# An antibody Fv against a SocA-like antitoxin protein

We began with an antibody Fv that sat across loops, strands and helices of its target, the Antitoxin SocA-like Panacea domain-containing protein from Anaerobiospirillum. Every structure and binding change here was predicted by a computer model, and none was observed experimentally.

Target, possibly one domain of the protein: MREIFFSSSKVLTYIIKRCYLKGYHINQAKAQRLLYCSYGSIMALFDMRLTDERPITWEAGPIFPRALFDHMHHQLNFTDQQNPLEQRMYPPAIIYVINQTVDNFACMPASELNQFLTAPGTPWFIESSQGENLGVIMGDELIRQYFLQNVVNPNAYNGPSMEISISGVNGNSNTWA

Starting design: VH: EVKLVESEGGLVQPGSSMKFSCTASGFTFSKFYMAWVRQVPGKGLEWVANINDDGSSTDYLDSLKSRFIISRDNAKNILYLQMSSLKSEDTATYYCARNVLPNLFQYWGQGTTLTVSS VL: DIVMTQSQKFMSTSVGDRVSVTCKASQNIYSFLAWYQQKPGQSPKALIYSASRRFSGVPDRFTGSGSGTDFTLTINNVQSEDLAYFCQQYLSSSATFGGGTKLEIK

Computed backbone of the complex, before any changes:
Amino acid sequence: MREIFFSSSKVLTYIIKRCYLKGYHINQAKAQRLLYCSYGSIMALFDMRLTDERPITWEAGPIFPRALFDHMHHQLNFTDQQNPLEQRMYPPAIIYVINQTVDNFACMPASELNQFLTAPGTPWFIESSQGENLGVIMGDELIRQYFLQNVVNPNAYNGPSMEISISGVNGNSNTWA
Amino acid sequence: EVKLVESEGGLVQPGSSMKFSCTASGFTFSKFYMAWVRQVPGKGLEWVANINDDGSSTDYLDSLKSRFIISRDNAKNILYLQMSSLKSEDTATYYCARNVLPNLFQYWGQGTTLTVSS
Amino acid sequence: DIVMTQSQKFMSTSVGDRVSVTCKASQNIYSFLAWYQQKPGQSPKALIYSASRRFSGVPDRFTGSGSGTDFTLTINNVQSEDLAYFCQQYLSSSATFGGGTKLEIK
């Protein structure tokens, strides 16, 4: 898998902005869950890591620590015109999946979404040892398999094709910020 | 049981280099952020550096960035701190830590003392 | 840098007492605060995160409270081995600690 990934904070910013524009209710916990769902869906559909950090096990579900701290520290830039996700500079399939994921999950109450992501058999449940261990960096393969089996169906995917750009990101292929 | 054991400390002269290791057991080492925190006589606790699971992301106290390097060997379950151009103000007890967040330290080793003195 | 201040360096108390240790942040850190205990000759032990949540295995005689800039660790039923307590902010990537409060047990 080629590792082309976005800043977790920039993806979170995009997700929050979409929720505002679409009228979806959002709070910090729900934003983290939508980021995780986008991460897992893209991993499952494209075998690709979406963000520059992996989710970790936390009390009520997966979190992305950098994105969470930037959100709480008021470091998210909602007017950043250089955010690649806002500029549509990168594969349309990534934006499409993020948008579909947000639209599909944002109407769920935060508690219901969290229960879905932490139930027995989920990556959080397994990696945290049933909620006993905080701070475990969650494995990408476990996330990928869970989302393939329970969240997305690649055979039913009808969005834009994923472009494989081997030469298109010279010098910065591991960052999209 | 989570166990973190730092390598033996020492007395060194200013300008010297030194490397600490921290041997981890009782948990899956490769699944956690790790850190170094030091306890400076008269100044108290001071965070030094942290590192993610595979070493692809590191962060440092700004004043130490040019002289200290955190690294890890996941095959051996060892965390490292390479220190160069040591100064008297680097005299401290150095603790290895297993983090619950990149900047929140849950389990601490027993500590190892570095003395930088002429 | 976010400065963490523990204004009382020493506090006298007795076994069984209830003691409150305070910590002040130089700016709003919301609830991104941790408390640590350090016994003589030992490394720090994590007690509290998120200002008020106990780490697993920490006795309920330790309670944390506060948000914003003012935080308190309350220790009920002080034991003969309760010696020093440090606060730490983790709002920023550059974690900073308070100077510590030592309990002197009579």
């Amino acid at each position: 898998m080629r590792e082309i990934f976005f800043s977790s904070s920039k993806v979170l910013t995009y997700i929050i902005k979409r929720c505002y524009l679409k009228g979806y209710h959002i709070n910090q916990a729900k934003a983290q869950r939508l980021l995780y769902c986008s991460y897992g869906s893209i991993m499952a559909l494209f075998d690709m890591r979406l963000t520059d950090e992996r989710p970790i096990t936390w009390e009520a579900g997966p979190i992305f620590p950098r994105a969470l701290f930037d959100h709480m520290h008021h470091q998210l830039n909602f007017t950043d015109q250089q955010n690649p996700l806002e500029q549509r500079m990168y594969p349309p399939a990534i934006i499409y999946v993020i948008n579909q994921t947000v639209d599909n999950f944002a109407c769920m109450p935060a508690s219901e979404l969290n229960q879905f992501l932490t139930a027995p058999g989920t990556p959080w449940f397994i990696e945290s040892s049933q909620g006993e261990n905080l701070g475990v960096i969650m494995g990408d393969e476990l996330i990928r398999q869970y989302f393939l089996q329970n969240v997305v169906n690649p055979n039913a995917y009808n969005g834009p094709s994923m472009e494989i750009s081997i030469s298109g990101v010279n010098g910065n292929s591991n960052t999209w910020a | 049981e989570v166990k973190l054991v730092e390598s033996e400390g020492g007395l060194v002269q200013p300008g010297s280099s030194m490397k600490f290791s921290c041997t981890a057991s009782g948990f899956t080492f490769s699944k956690f952020y790790m850190a170094w925190v030091r306890q400076v006589p008269g100044k108290g606790l001071e965070w030094v550096a942290n590192i993610n699971d595979d070493g692809s992301s590191t962060d440092y106290l700004d004043s130490l960035k040019s002289r200290f390097i955190i690294s890890r060997d996941n095959a051996k379950n060892i965390l490292y701190l390479q220190m160069s151009s040591l100064k008297s103000e680097d005299t401290a007890t150095y603790y290895c830590a297993r983090n619950v967040l990149p900047n929140l330290f849950q389990y601490w080793g027993q500590g190892t003392t570095l003395t930088v003195s002429s | 840098d976010i400065v963490m201040t523990q204004s009382q360096k020493f506090m006298s108390t007795s076994v069984g007492d209830r003691v409150s240790v305070t910590c002040k942040a130089s700016q709003n850190i919301y609830s991104f605060l941790a408390w640590y205990q350090q016994k003589p000759g030992q490394s720090p032990k994590a007690l509290i995160y998120s200002a008020s949540r106990r780490f697993s295995g920490v006795p309920d005689r330790f309670t944390g409270s506060g948000s914003g800039t003012d935080f308190t660790l309350t220790i009920n039923n002080v034991q003969s081995e309760d010696l020093a307590y440090f606060c730490q902010q983790y709002l920023s990537s550059s974690a900073t600690f308070g100077g510590g409060t030592k309990l002197e047990i009579k």

With each chain numbered sequentially, the heavy chain lay against the target loop from Leu134 to Ile137 and made salt bridges to target Arg54 and Glu127. The light chain reached target Glu59, Met72 and His73, and both chains met target Trp58 and Phe69. Each variant was built on the current lead, the best design up to that point.

## Heavy-chain Asn99Asp

The first substitution put a negative charge in CDR-H3, where heavy-chain Asn99 only grazed target Gly135. The variant ranked far lower than the starting design. Aspartate found no lasting partner. Heavy-chain Leu101 gained target Pro65, but heavy-chain Val100 lost target Leu134 and light-chain Phe32 lost target Phe69, so the charge may have shifted the loop.

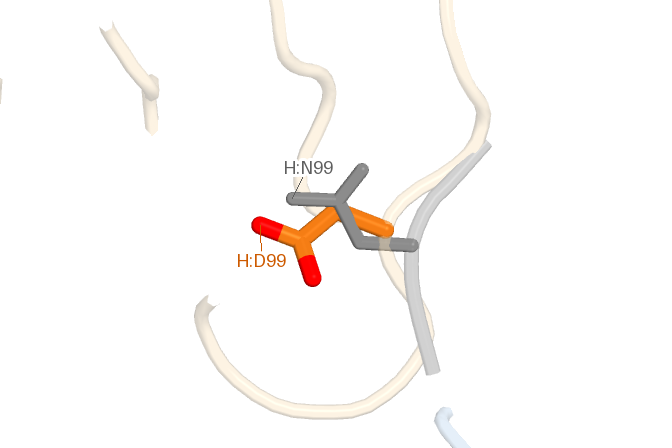
Heavy-chain Asn99Asp, with the old side chain gray and the new one orange; target residues, blue in close-ups, were too distant to draw. Only one of the repeated predictions is pictured each time, with dashes for its possible hydrogen bonds; a bond that most other predictions lack is treated as absent in the text.

## Heavy-chain Asp53Ser

In CDR-H2, serine replaced heavy-chain Asp53, which formed a salt bridge with target Arg54 and rested against target Ile137. This variant was predicted to bind much more weakly. The model could not place it reliably, so loss of the charge pair was only a likely explanation.

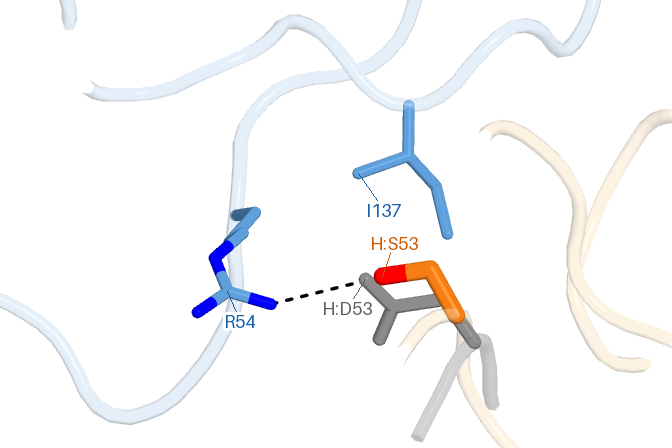
Heavy-chain Asp53Ser beside target Arg54 and Ile137.

## Light-chain Arg53Gly

Over in CDR-L2, light-chain Arg53 paired with target Glu59, and a substitution to glycine removed its side chain. The result ranked lower than the current lead. Glycine made no stable contact, and light-chain Phe32 lost target Phe69. The missing salt bridge probably mattered, perhaps along with a looser backbone.

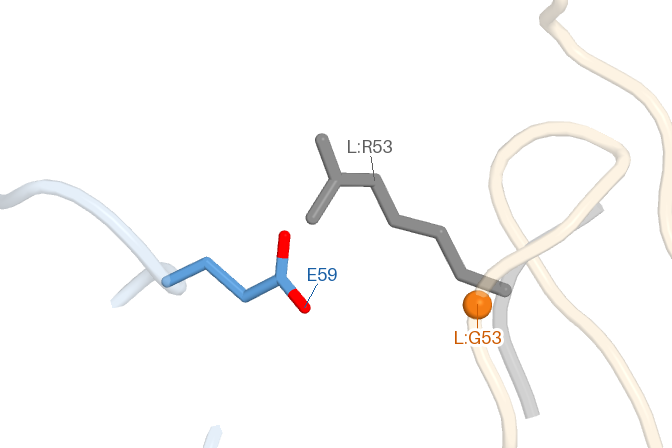
Light-chain Arg53Gly beside target Glu59.

## Heavy-chain Asp53Gln

Back at heavy-chain Asp53, the partner of target Arg54 and Ile137, came glutamine. It ranked far below the current lead, and no dependable binding arrangement emerged. A longer, neutral amide presumably could not stand in for a compact carboxylate facing arginine.

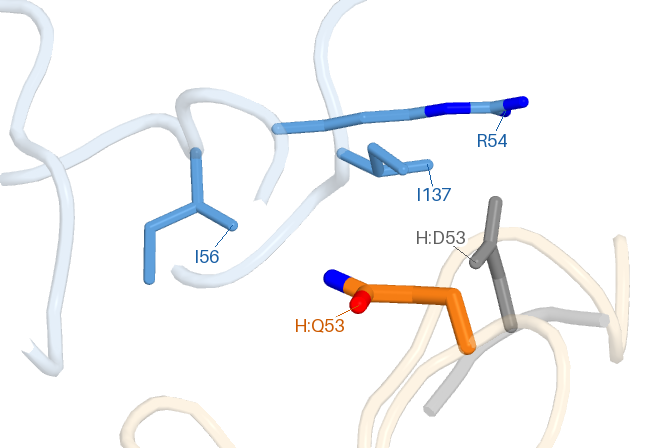
Heavy-chain Asp53Gln with target Arg54, Ile56 and Ile137.

## Heavy-chain Asp53His

Histidine then took the place of the same aspartate, next to target Arg54 and Ile137. Predicted binding was much weaker. The ring touched both residues and hydrogen-bonded to the arginine, but heavy-chain Asp54 lost its own salt bridge there. Light-chain Tyr30 and Phe32 also lost target His74 and Phe69, respectively. All three replacements removed a negative charge, which suggested that this charge was what the site needed.

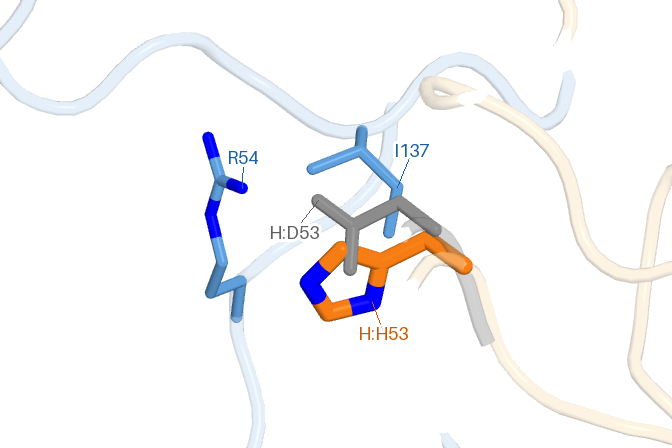
Heavy-chain Asp53His with target Arg54 and Ile137.

## Light-chain Leu91Tyr

In CDR-L3, light-chain Leu91 leaned on target His73 and was changed to tyrosine. The variant was predicted to bind more tightly and became the current lead. Tyrosine kept that packing and added a backbone hydrogen bond with the histidine, while light-chain Ser93 reached target Phe69. These gains apparently outweighed two losses: the hydrogen bond from light-chain Tyr30 to target His74, and the contact of light-chain Phe32 with target Phe69.

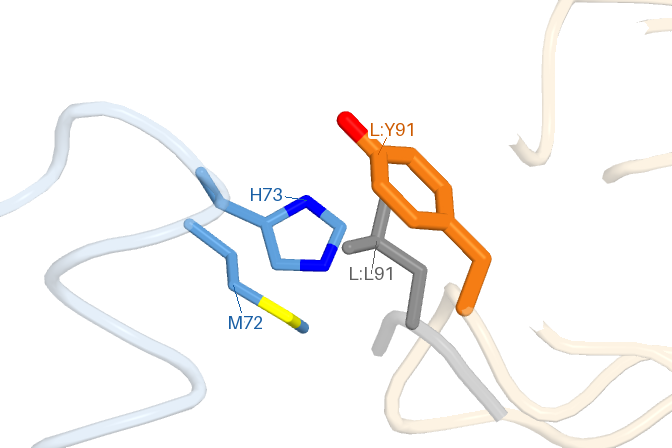
Light-chain Leu91Tyr beside target Met72 and His73.

## Heavy-chain Phe32Ile

With that tyrosine carried forward, isoleucine replaced heavy-chain Phe32, a CDR-H1 residue lying against target Gly135 and Val136. The ranking fell sharply, and the modelled complex was too uncertain to interpret. Glycine leaves the backbone exposed, and a flat ring may have covered it better than a branched side chain could.

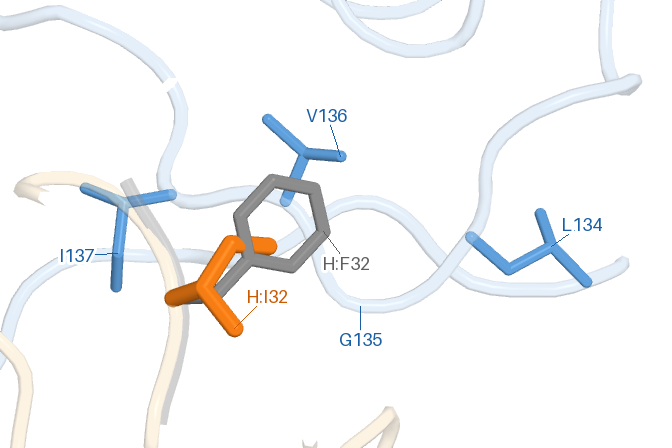
Heavy-chain Phe32Ile with target Leu134 through Ile137.

## Heavy-chain Phe32Asn

The same ring over target Gly135 and Val136 was next exchanged for asparagine. This variant ranked far lower than the current lead. Asparagine merely brushed target Gly135 and Ile137, and light-chain Tyr49 lost target Leu134. A small polar group seemed to offer the loop too little surface.

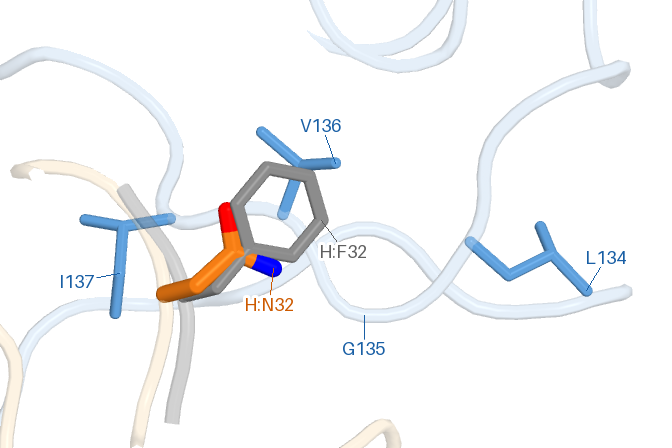
Heavy-chain Phe32Asn with target Leu134 through Ile137.

## Heavy-chain Val100Leu

Heavy-chain Val100 nestled against target Trp58 and Leu134, and leucine enlarged it by one carbon. The model predicted weaker binding. Leucine retained both partners, but light-chain Tyr49 lost target Leu134, so the extra bulk may have crowded a patch shared by the two chains.

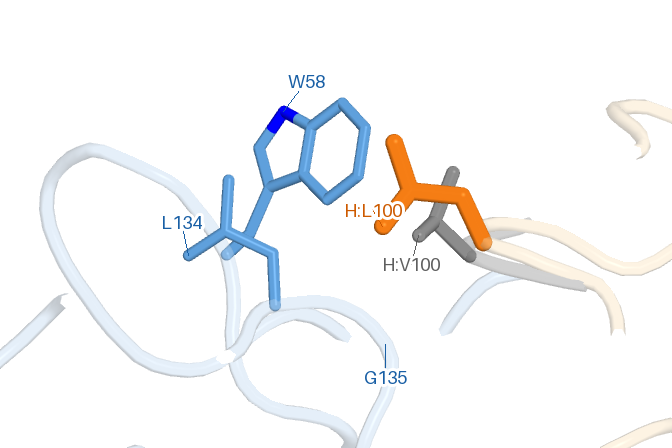
Heavy-chain Val100Leu among target Trp58, Leu134 and Gly135.

## Light-chain Phe32Met

In the current lead, light-chain Phe32 of CDR-L1 contacted target Met72. With methionine in its place, the variant ranked higher and took over as the current lead. The partner stayed the same, so the contacts did not explain the gain. Possibly a flexible side chain fitted more easily than a rigid ring.

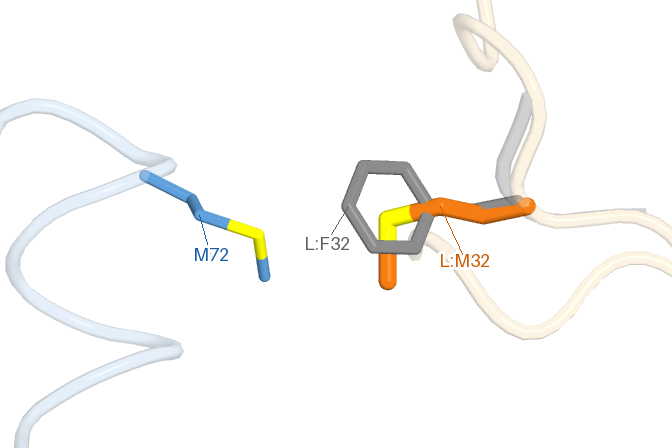
Light-chain Phe32Met beside target Met72.

## Heavy-chain Leu101Phe

With both light-chain substitutions in place, phenylalanine replaced heavy-chain Leu101, which rested on target Trp58. The variant was predicted to bind more weakly. Yet the ring kept that contact and also reached target Ile63 and Leu68. Accommodating it may have cost more than the added hydrophobic contact returned.

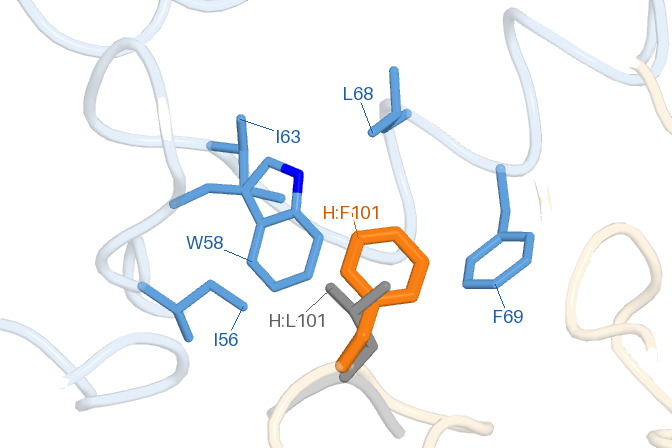
Heavy-chain Leu101Phe among target Ile56, Trp58, Ile63, Leu68 and Phe69.

## Heavy-chain Tyr33Ile

Heavy-chain Tyr33 lay against target Ile137 and was swapped for isoleucine. This design ranked below the current lead. The new residue held no consistent contact with the target, probably because it lacked the ring's reach.

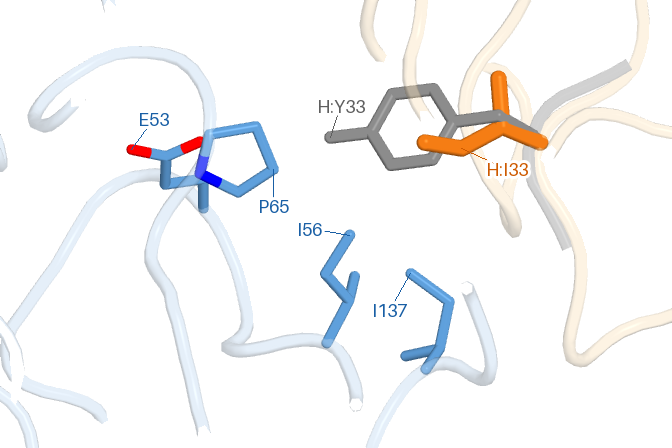
Heavy-chain Tyr33Ile with target Glu53, Ile56, Pro65 and Ile137.

## Heavy-chain Lys31Leu

Heavy-chain Lys31 formed a salt bridge with target Glu127, touched target Val136 and shared a backbone-to-backbone hydrogen bond with target Ile137. When it became leucine, predicted binding weakened greatly. The packing and backbone bond survived and only the salt bridge disappeared, which pointed to the charge as the important feature.

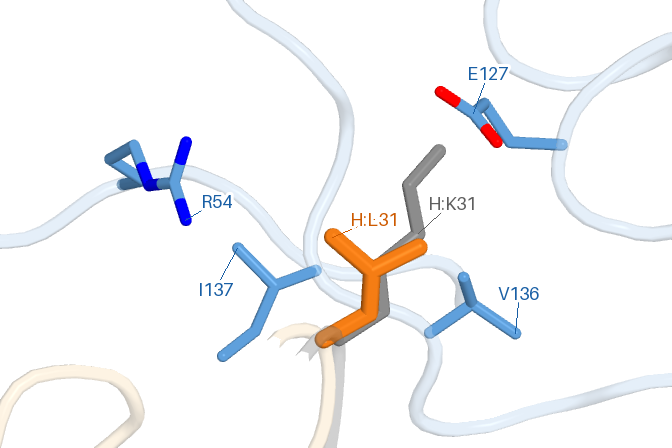
Heavy-chain Lys31Leu with target Arg54, Glu127, Val136 and Ile137.

## Heavy-chain Leu104Ile

Heavy-chain Leu104, which only skimmed target Trp58, was changed to its isomer isoleucine. The variant ranked far lower. The same glancing contact remained, leaving the drop unexplained, although branching closer to the backbone might have disturbed the shape of CDR-H3.

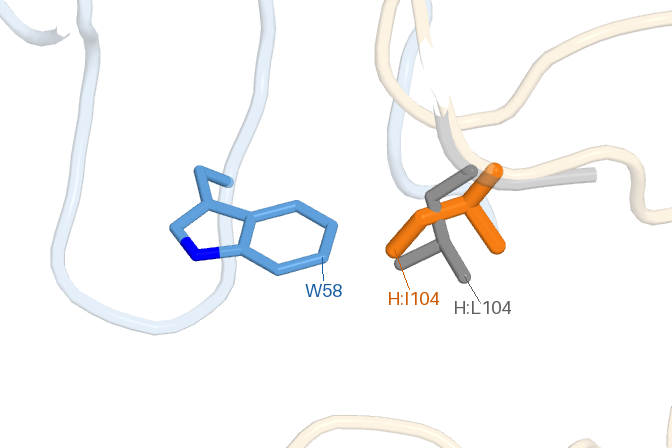
Heavy-chain Leu104Ile beside target Trp58.

## Heavy-chain Phe32Tyr

Tyrosine added a hydroxyl to heavy-chain Phe32, the ring covering target Gly135 and Val136. This variant ranked about level with the current lead, which stayed in place. Both contacts persisted. Set beside isoleucine and asparagine, the result suggested that the aromatic ring was what counted.

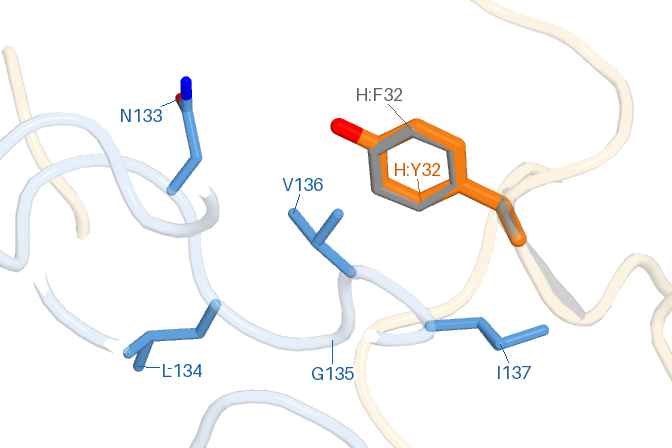
Heavy-chain Phe32Tyr with target Asn133 through Ile137.

## Light-chain Leu91Tyr + Phe32Met

The best design overall carried light-chain Leu91Tyr + Phe32Met and an unchanged heavy chain. It ranked far higher than the starting design, and its interface was modelled with confidence.

Final design: VH: EVKLVESEGGLVQPGSSMKFSCTASGFTFSKFYMAWVRQVPGKGLEWVANINDDGSSTDYLDSLKSRFIISRDNAKNILYLQMSSLKSEDTATYYCARNVLPNLFQYWGQGTTLTVSS VL: DIVMTQSQKFMSTSVGDRVSVTCKASQNIYSMLAWYQQKPGQSPKALIYSASRRFSGVPDRFTGSGSGTDFTLTINNVQSEDLAYFCQQYYSSSATFGGGTKLEIK

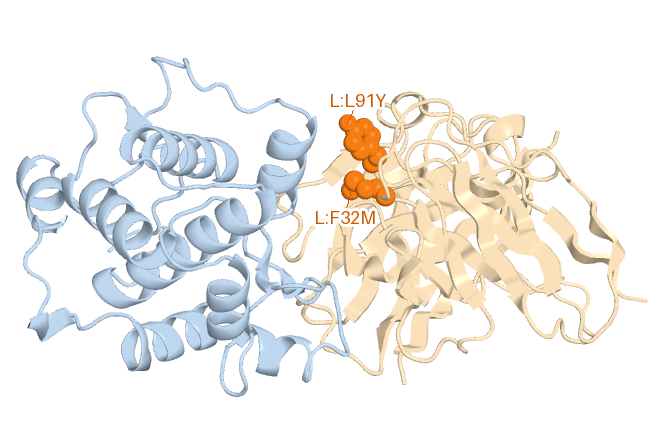
The final complex, with the target pale blue, the binder pale orange and light-chain Leu91Tyr + Phe32Met as orange spheres.

So what did this target want? The predictions favored complementary charges: heavy-chain Lys31 facing target Glu127, heavy-chain Asp53 facing target Arg54 and, with a smaller effect, light-chain Arg53 facing target Glu59.

They also favored phenylalanine or tyrosine at heavy-chain position 32 and tyrosine at heavy-chain position 33, covering target Gly135 through Ile137. Around target Trp58, they preferred the modest aliphatic side chains of heavy-chain Val100 and Leu101. The gains came at the target's helical Met72 and His73, met by the flexible light-chain Met32 and the aromatic light-chain Tyr91.

The predictions argued against removing those charges or heavy-chain rings, adding bulk beside target Trp58, or assuming that heavy-chain Asn99 and Leu104 were free to change because they hardly met the target.